Client: My target is a PilZ domain-containing protein from Hyphomonas: MTTMNRRGRRTQLAETGLIRIGLFRKLQCEIRDVSPGGARIVIPEGAELPEEFRMRLPHFKTPRHCIRRWQCGSETGVEFKQD

The starting design is an antibody Fv: VH: EVQLQESGPSLVKPSQTLSLTCSVTGDSVTSNPWSWIRKFPGNKLEYMGYISSYGKTGYHPSLKSRISITRDTSKNQYYLQLNSVTTEDTATYYCARIPEPYWGQGTSVTVSS VL: DIVLTQSPATLSVTPGDSVSLSCRASQSVSSPLHWYQQKSHESPRLLIKYGSSLESGIPSRFSGSGSGTDFTLSINSVETEDFGMYFCQQIYKVPFTFGGGTKLEIK

How does it sit?

Consultant: It lies across the target's strands around R40 and R68 to E75. VH S53 hydrogen-bonds to R40 and E75, VH P33, VH Y50 and VL F96 gather around C72, and VL Y92 rests against R68. Salt bridges join VH K56 to E45 and VL K93 to E48. All structures and binding effects here are computed, not measured. Numbering is sequential along each chain, and residues without VH or VL belong to the target.

Client: VH S53, in CDR-H2, holds R40 and E75. What does VH S53->R do to target engagement?

Consultant: Predicted engagement is far weaker, and the mutant has no reliable placement. Arginine is probably too long for the serine's niche, and would bring positive charge beside R40.

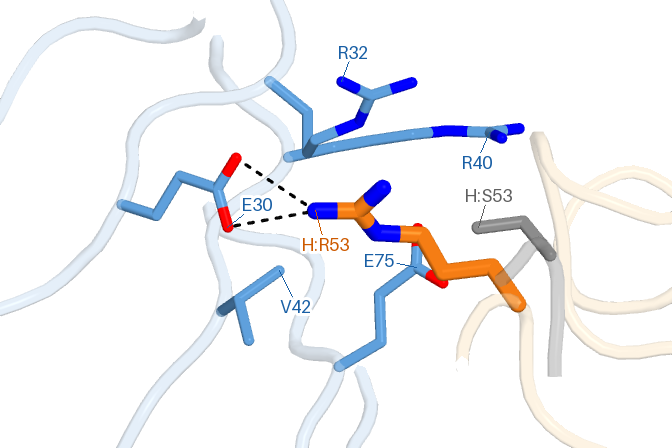
VH S53->R near target R32, R40 and E75, with the old side chain gray, the new one orange and target residues blue. These views use one predicted model apiece and draw its polar contacts as dashes; only those that persist from model to model count as bonds in the text.

Client: VL S30 hydrogen-bonds to E51, and VL F96 lies against C72. Would VL S30->I with VL F96->K outcompete the baseline?

Consultant: No, it is predicted to lose. The isoleucine touches E51 without a hydrogen bond, and the lysine trades packing at C72 for a bond to the Q71 backbone. Either loss could be responsible.

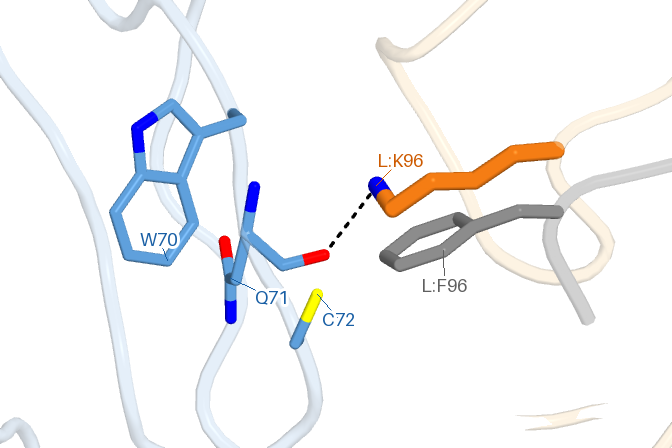
VL F96->K beside target W70, Q71 and C72.

Client: The backbone of VH S31 bonds to R40. Does VH S31->V improve complementarity?

Consultant: No, modelled binding is about the same. Valine keeps that bond, which needs no particular side chain.

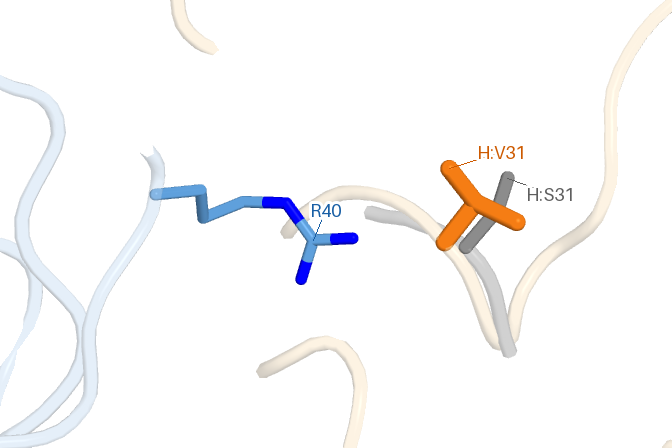
VH S31->V beside target R40.

Client: Back at VH S53, between R40 and E75, does VH S53->H leave binding intact?

Consultant: No, it impairs predicted binding, and the complex is uncertain. Histidine can form hydrogen bonds, but its ring may not fit where the small hydroxyl does.

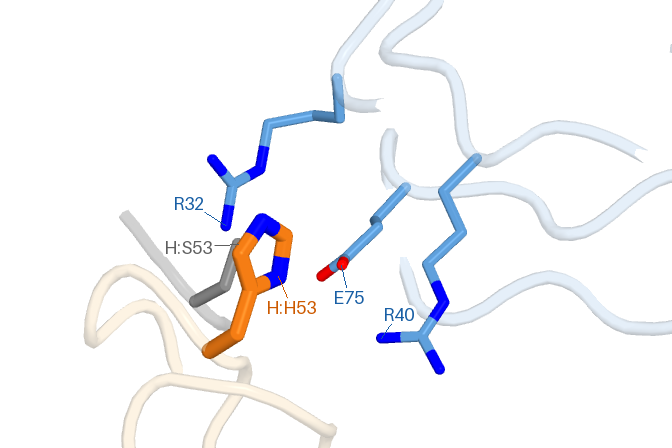
VH S53->H near target R32, R40 and E75.

Client: Do VH S31->E and VL S30->N, at the serines bonding to R40 and E51 respectively, improve binding?

Consultant: No, the prediction is roughly neutral. The glutamate keeps the backbone bond and adds a salt bridge to R40, but approaches the like-charged D33. The asparagine meets E51 without bonding. Gains and losses may cancel.

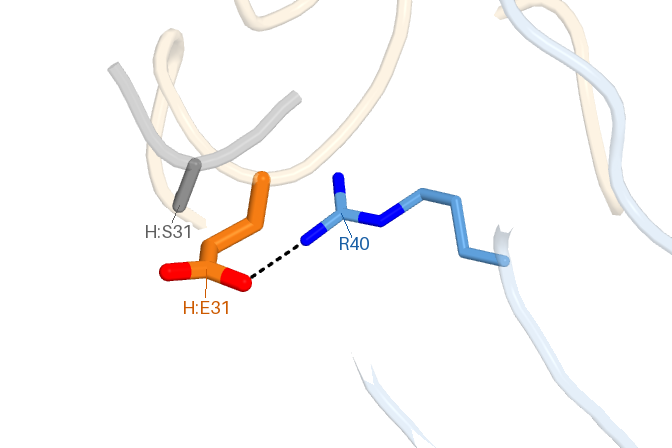
VH S31->E beside target R40.

Client: VH K56 pairs with E45, VL Y50 leans on R69, and VL Y92 on R68. What follows from VH K56->R, VL Y50->I and VL Y92->F?

Consultant: Probably weaker engagement. No dependable pose emerges, so the contacts cannot tell us which replacement hurts.

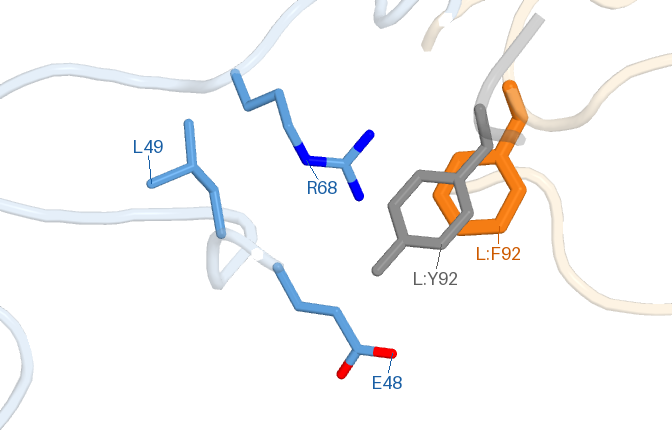
VL Y92->F near target E48, L49 and R68.

Client: VL V94 grazes C72 and G73, while VL F96 covers C72. Would VL V94->H with VL F96->E beat the baseline?

Consultant: No, it is expected to lose. Both new residues only skim the target, although VH I98 now reaches C72. A charged group seems a poor substitute for a ring against that nonpolar cysteine, but the histidine could share the blame.

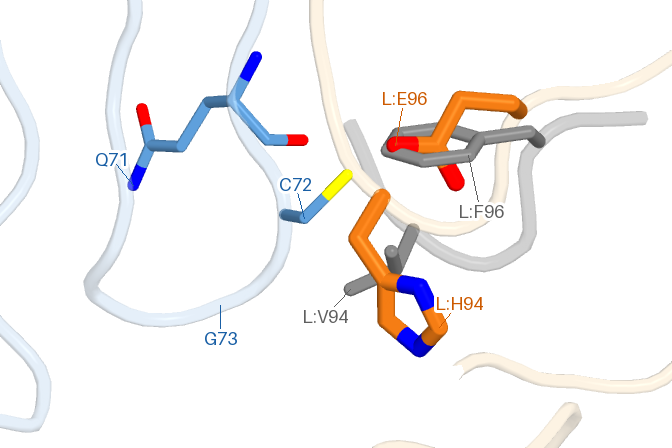
VL F96->E and VL V94->H near target Q71, C72 and G73.

Client: Do VH S53->N, at the R40 and E75 contact, and VL Y50->L, at the R69 contact, improve the fit?

Consultant: No, predicted binding is far worse, with no trustworthy pose. Even asparagine may be too large for the serine's place, though losing the tyrosine ring could also matter.

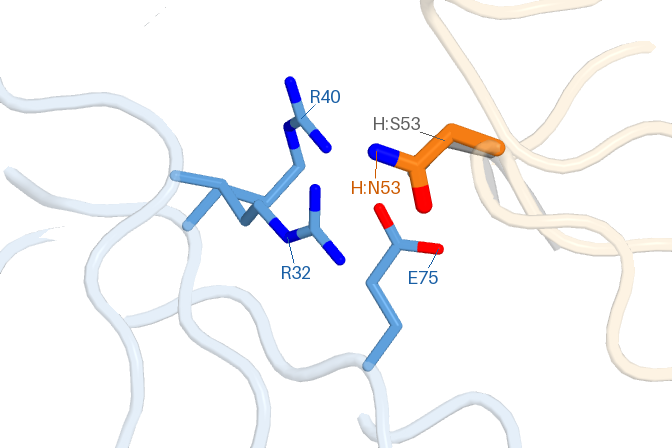
VH S53->N, laid onto the earlier design's pose, near target R32, R40 and E75.

Client: VL Y92, in CDR-L3, meets R68 through its ring and backbone. Does VL Y92->W leave binding intact?

Consultant: Yes, and predicted binding improves greatly. Tryptophan keeps both interactions and extends to P50 and E51. Its broader ring probably spans the strand and neighboring loop better. This mutant becomes the baseline.

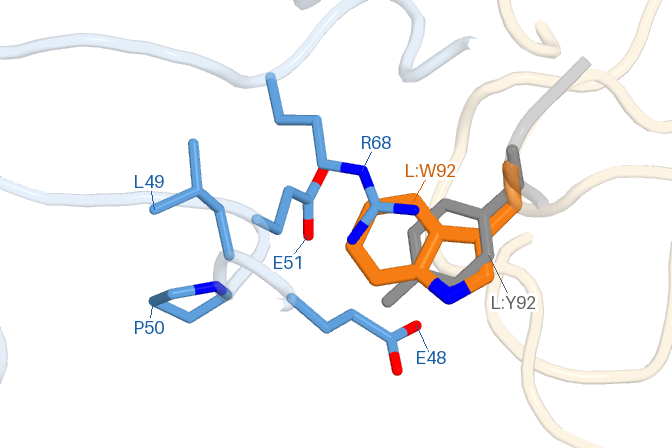
VL Y92->W near target P50, E51 and R68.

Client: VH P99 touches W70, VL S30 touches E51, and VL W92 covers P50, E51 and R68. Do VH P99->F, VL S30->N and VL W92->V improve binding?

Consultant: No, they make modelled binding far worse. The phenylalanine reaches W70 and C72 and the asparagine bonds to E51, but valine scarcely reaches R68, and the bridge from VL K93 to E48 disappears. I suspect the missing tryptophan.

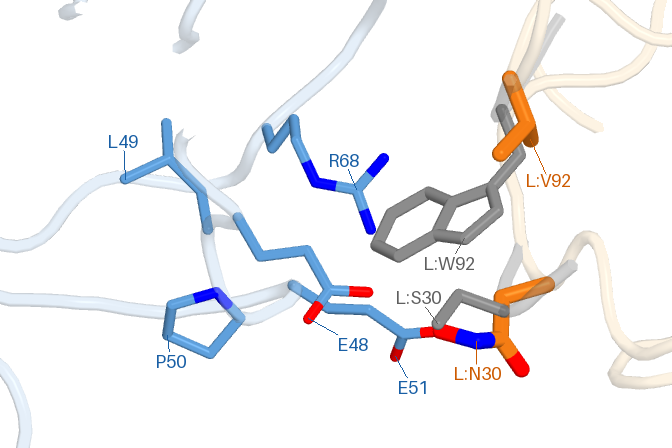
VL W92->V and VL S30->N near target P50, E51 and R68.

Client: What about VL W92->K alone, at that same P50, E51 and R68 patch?

Consultant: Predicted engagement is far weaker. Lysine forms no salt bridge with the nearby glutamates and only brushes Q71, while VL K93 loses E48 and VL V94 loses C72. The ring appears to steady its whole loop.

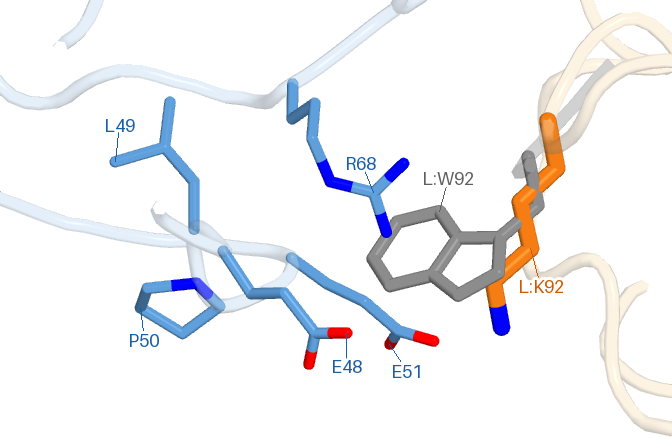
VL W92->K near target E48, P50, E51 and R68.

Client: VH N32 has no lasting contact, VH P99 touches W70, and VL S30 touches E51. Would VH N32->D, VH P99->D and VL S30->G outcompete the baseline?

Consultant: Yes, they are predicted to, and all are carried forward. VH D32 forms salt bridges with R6, R7 and R10. VH D99 pairs with R6 and R7 and hydrogen-bonds to W70, and VH D27 now reaches R7. The glycine hardly meets E51, and the E48 bridge goes. Matching acids to the arginine-rich N-terminal loop likely outweighs those losses, though no replacement is isolated.

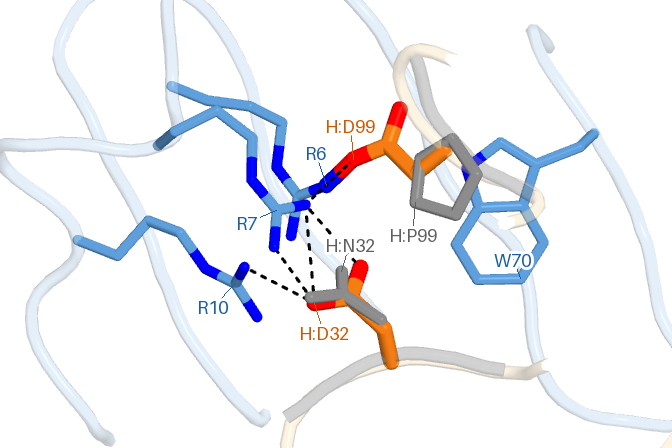
VH P99->D and VH N32->D near target R6, R7, R10 and W70, with the old binder laid onto the new pose.

Client: VH D32 holds those arginines, and VL W92 lies against E51 and R68. Do VH D32->N and VL W92->K improve complementarity?

Consultant: No, computed binding worsens greatly. Asparagine keeps only a hydrogen bond to R10, and lysine just grazes R68. Since that lysine is already very costly alone, the aspartate's share is unclear.

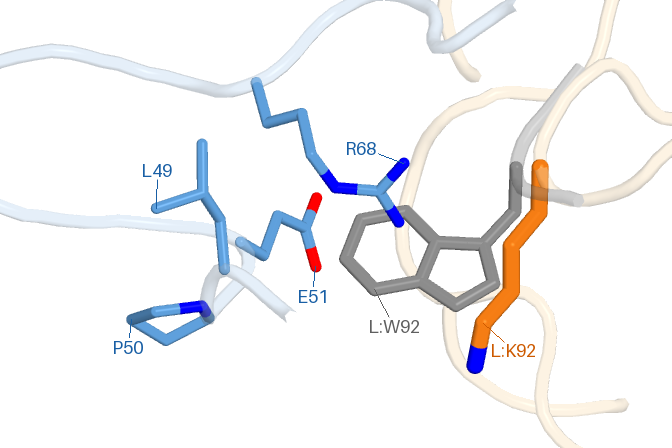
VL W92->K near target P50, E51 and R68.

Client: VL P32 rests against R69, and VL V94 skims Q71 and C72. Do VL P32->S and VL V94->T leave binding intact?

Consultant: Yes, and they improve it in the prediction, so both join the baseline. Serine bonds to the backbone of R68 and R69. Threonine sits against C72 and bonds to the G73 backbone, and VL I91 gains a backbone bond with Q71. Small hydroxyl groups seem well suited to this strand's exposed backbone, though the credit cannot be divided.

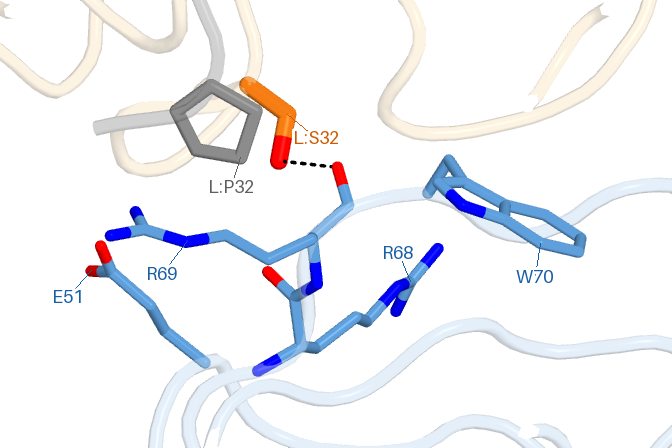
VL P32->S near target R68, R69 and W70.

Client: VH Y50 touches C72, VL S32 holds the R68 and R69 backbone, and VL I91 meets W70 and Q71. Do VH Y50->M, VL S32->R and VL I91->T improve binding?

Consultant: No, predicted binding is far worse, and the pose shifts. Methionine still touches C72, and arginine bonds to R68 and gains a salt bridge with E51, but threonine loses steady contact. Lost packing at W70 or the arginine's bulk may displace the binder.

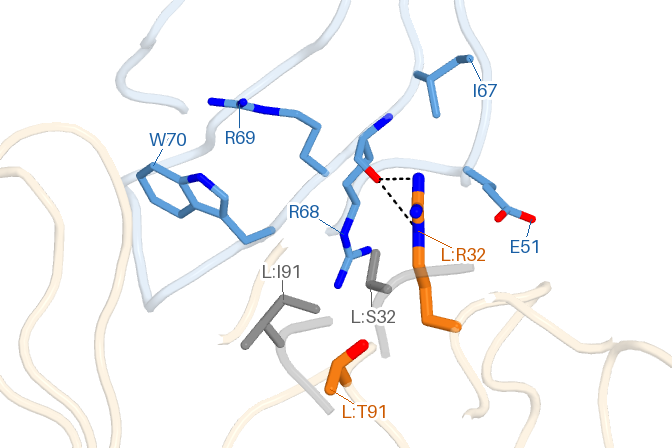
VL S32->R and VL I91->T near target E51, R68, R69 and W70.

Client: VH I98 contacts W70 and C72, and VL W92 contacts E51, R68 and Q71. How do VH I98->V and VL W92->N affect engagement?

Consultant: It is probably weaker. Valine keeps W70 but falls short of C72. Asparagine hydrogen-bonds to R68 without covering it or E51. Both side chains shrink, so reduced packing is a plausible cause.

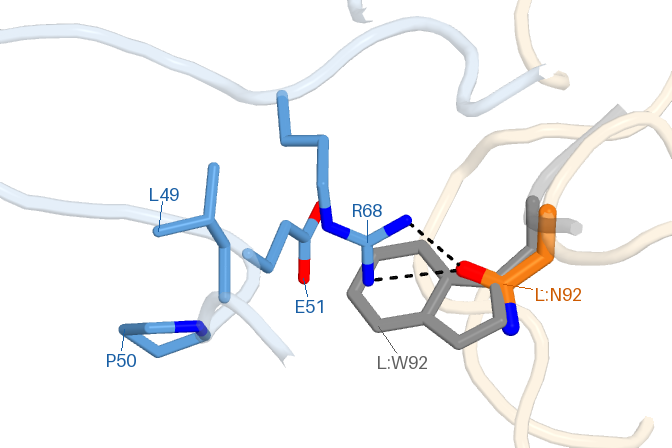
VL W92->N near target P50, E51 and R68.

Client: VH T30 skims R40, VH D32 pairs with R6, R7 and R10, and VH Y54 lies on V42 and E75. Would VH T30->Y, VH D32->W and VH Y54->F outcompete the baseline?

Consultant: Plausibly not; they look evenly matched in the prediction, so the baseline stays. The tyrosine finds no steady partner, and phenylalanine keeps V42 and E75. Tryptophan gives up the salt bridges but settles against R40 and W70, which may compensate.

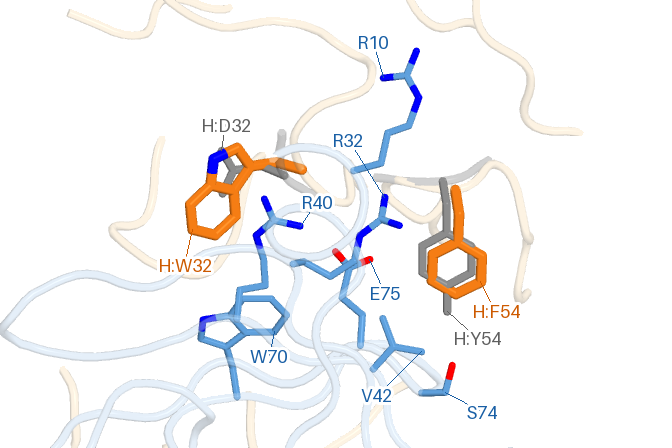
VH Y54->F and VH D32->W near target R10, R40, V42, W70 and E75.

Client: VH D32 and VH D99 hold the N-terminal arginines, and VL W92 covers E51 and R68. Do VH D32->N, VH D99->N and VL W92->N improve complementarity?

Consultant: No, modelled binding is far worse. VH N32 loses steady contact, VH N99 keeps only W70, and VL N92 again bonds to R68 without covering it. The drop exceeds that of the other mutant with VL W92->N, suggesting that the lost charges add to the damage.

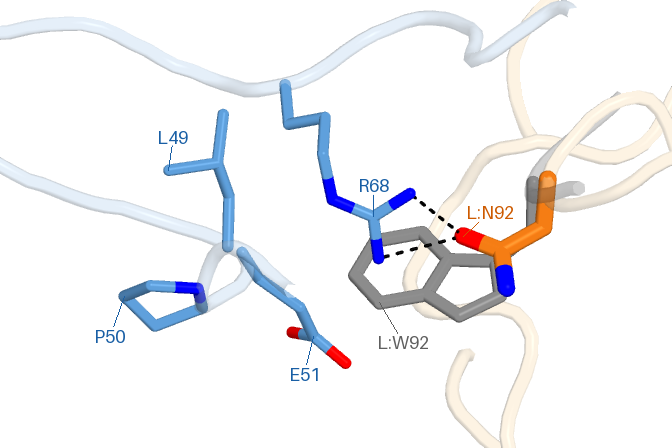
VL W92->N near target P50, E51 and R68.

Client: Which design is best overall?

Consultant: The one carrying VH N32->D, VH P99->D, VL S30->G, VL P32->S, VL Y92->W and VL V94->T. Its interface is confidently modelled, and it is predicted to bind far better than the start. Its sequence is: VH: EVQLQESGPSLVKPSQTLSLTCSVTGDSVTSDPWSWIRKFPGNKLEYMGYISSYGKTGYHPSLKSRISITRDTSKNQYYLQLNSVTTEDTATYYCARIDEPYWGQGTSVTVSS VL: DIVLTQSPATLSVTPGDSVSLSCRASQSVGSSLHWYQQKSHESPRLLIKYGSSLESGIPSRFSGSGSGTDFTLSINSVETEDFGMYFCQQIWKTPFTFGGGTKLEIK

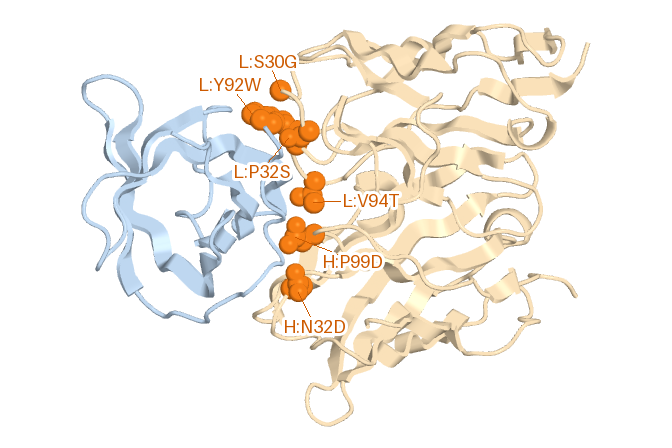
The whole final complex, with the target pale blue, the binder pale orange and side chains that differ from the start as orange spheres.

Client: So what does this target want from a binder?

Consultant: The predictions most clearly favor a broad aromatic ring at VL 92, with tryptophan covering E51 and R68, and a small serine at VH 53 bonding to R40 and E75. From combined replacements, they also favor acids at VH 32 and VH 99 facing the N-terminal arginines, small hydroxyl residues at VL 32 and VL 94 along the R68 to G73 backbone, and nonpolar packing around W70 and C72 from VH I98, VL I91 and VL F96. VH 31, which binds through its backbone, looks tolerant, and tryptophan may be an alternative at VH 32.

They argue against larger residues at VH 53, small or flexible ones at VL 92, charges at VL 96, and neutralizing both new aspartates. An added salt bridge does not guarantee a predicted gain, especially when packing is lost elsewhere.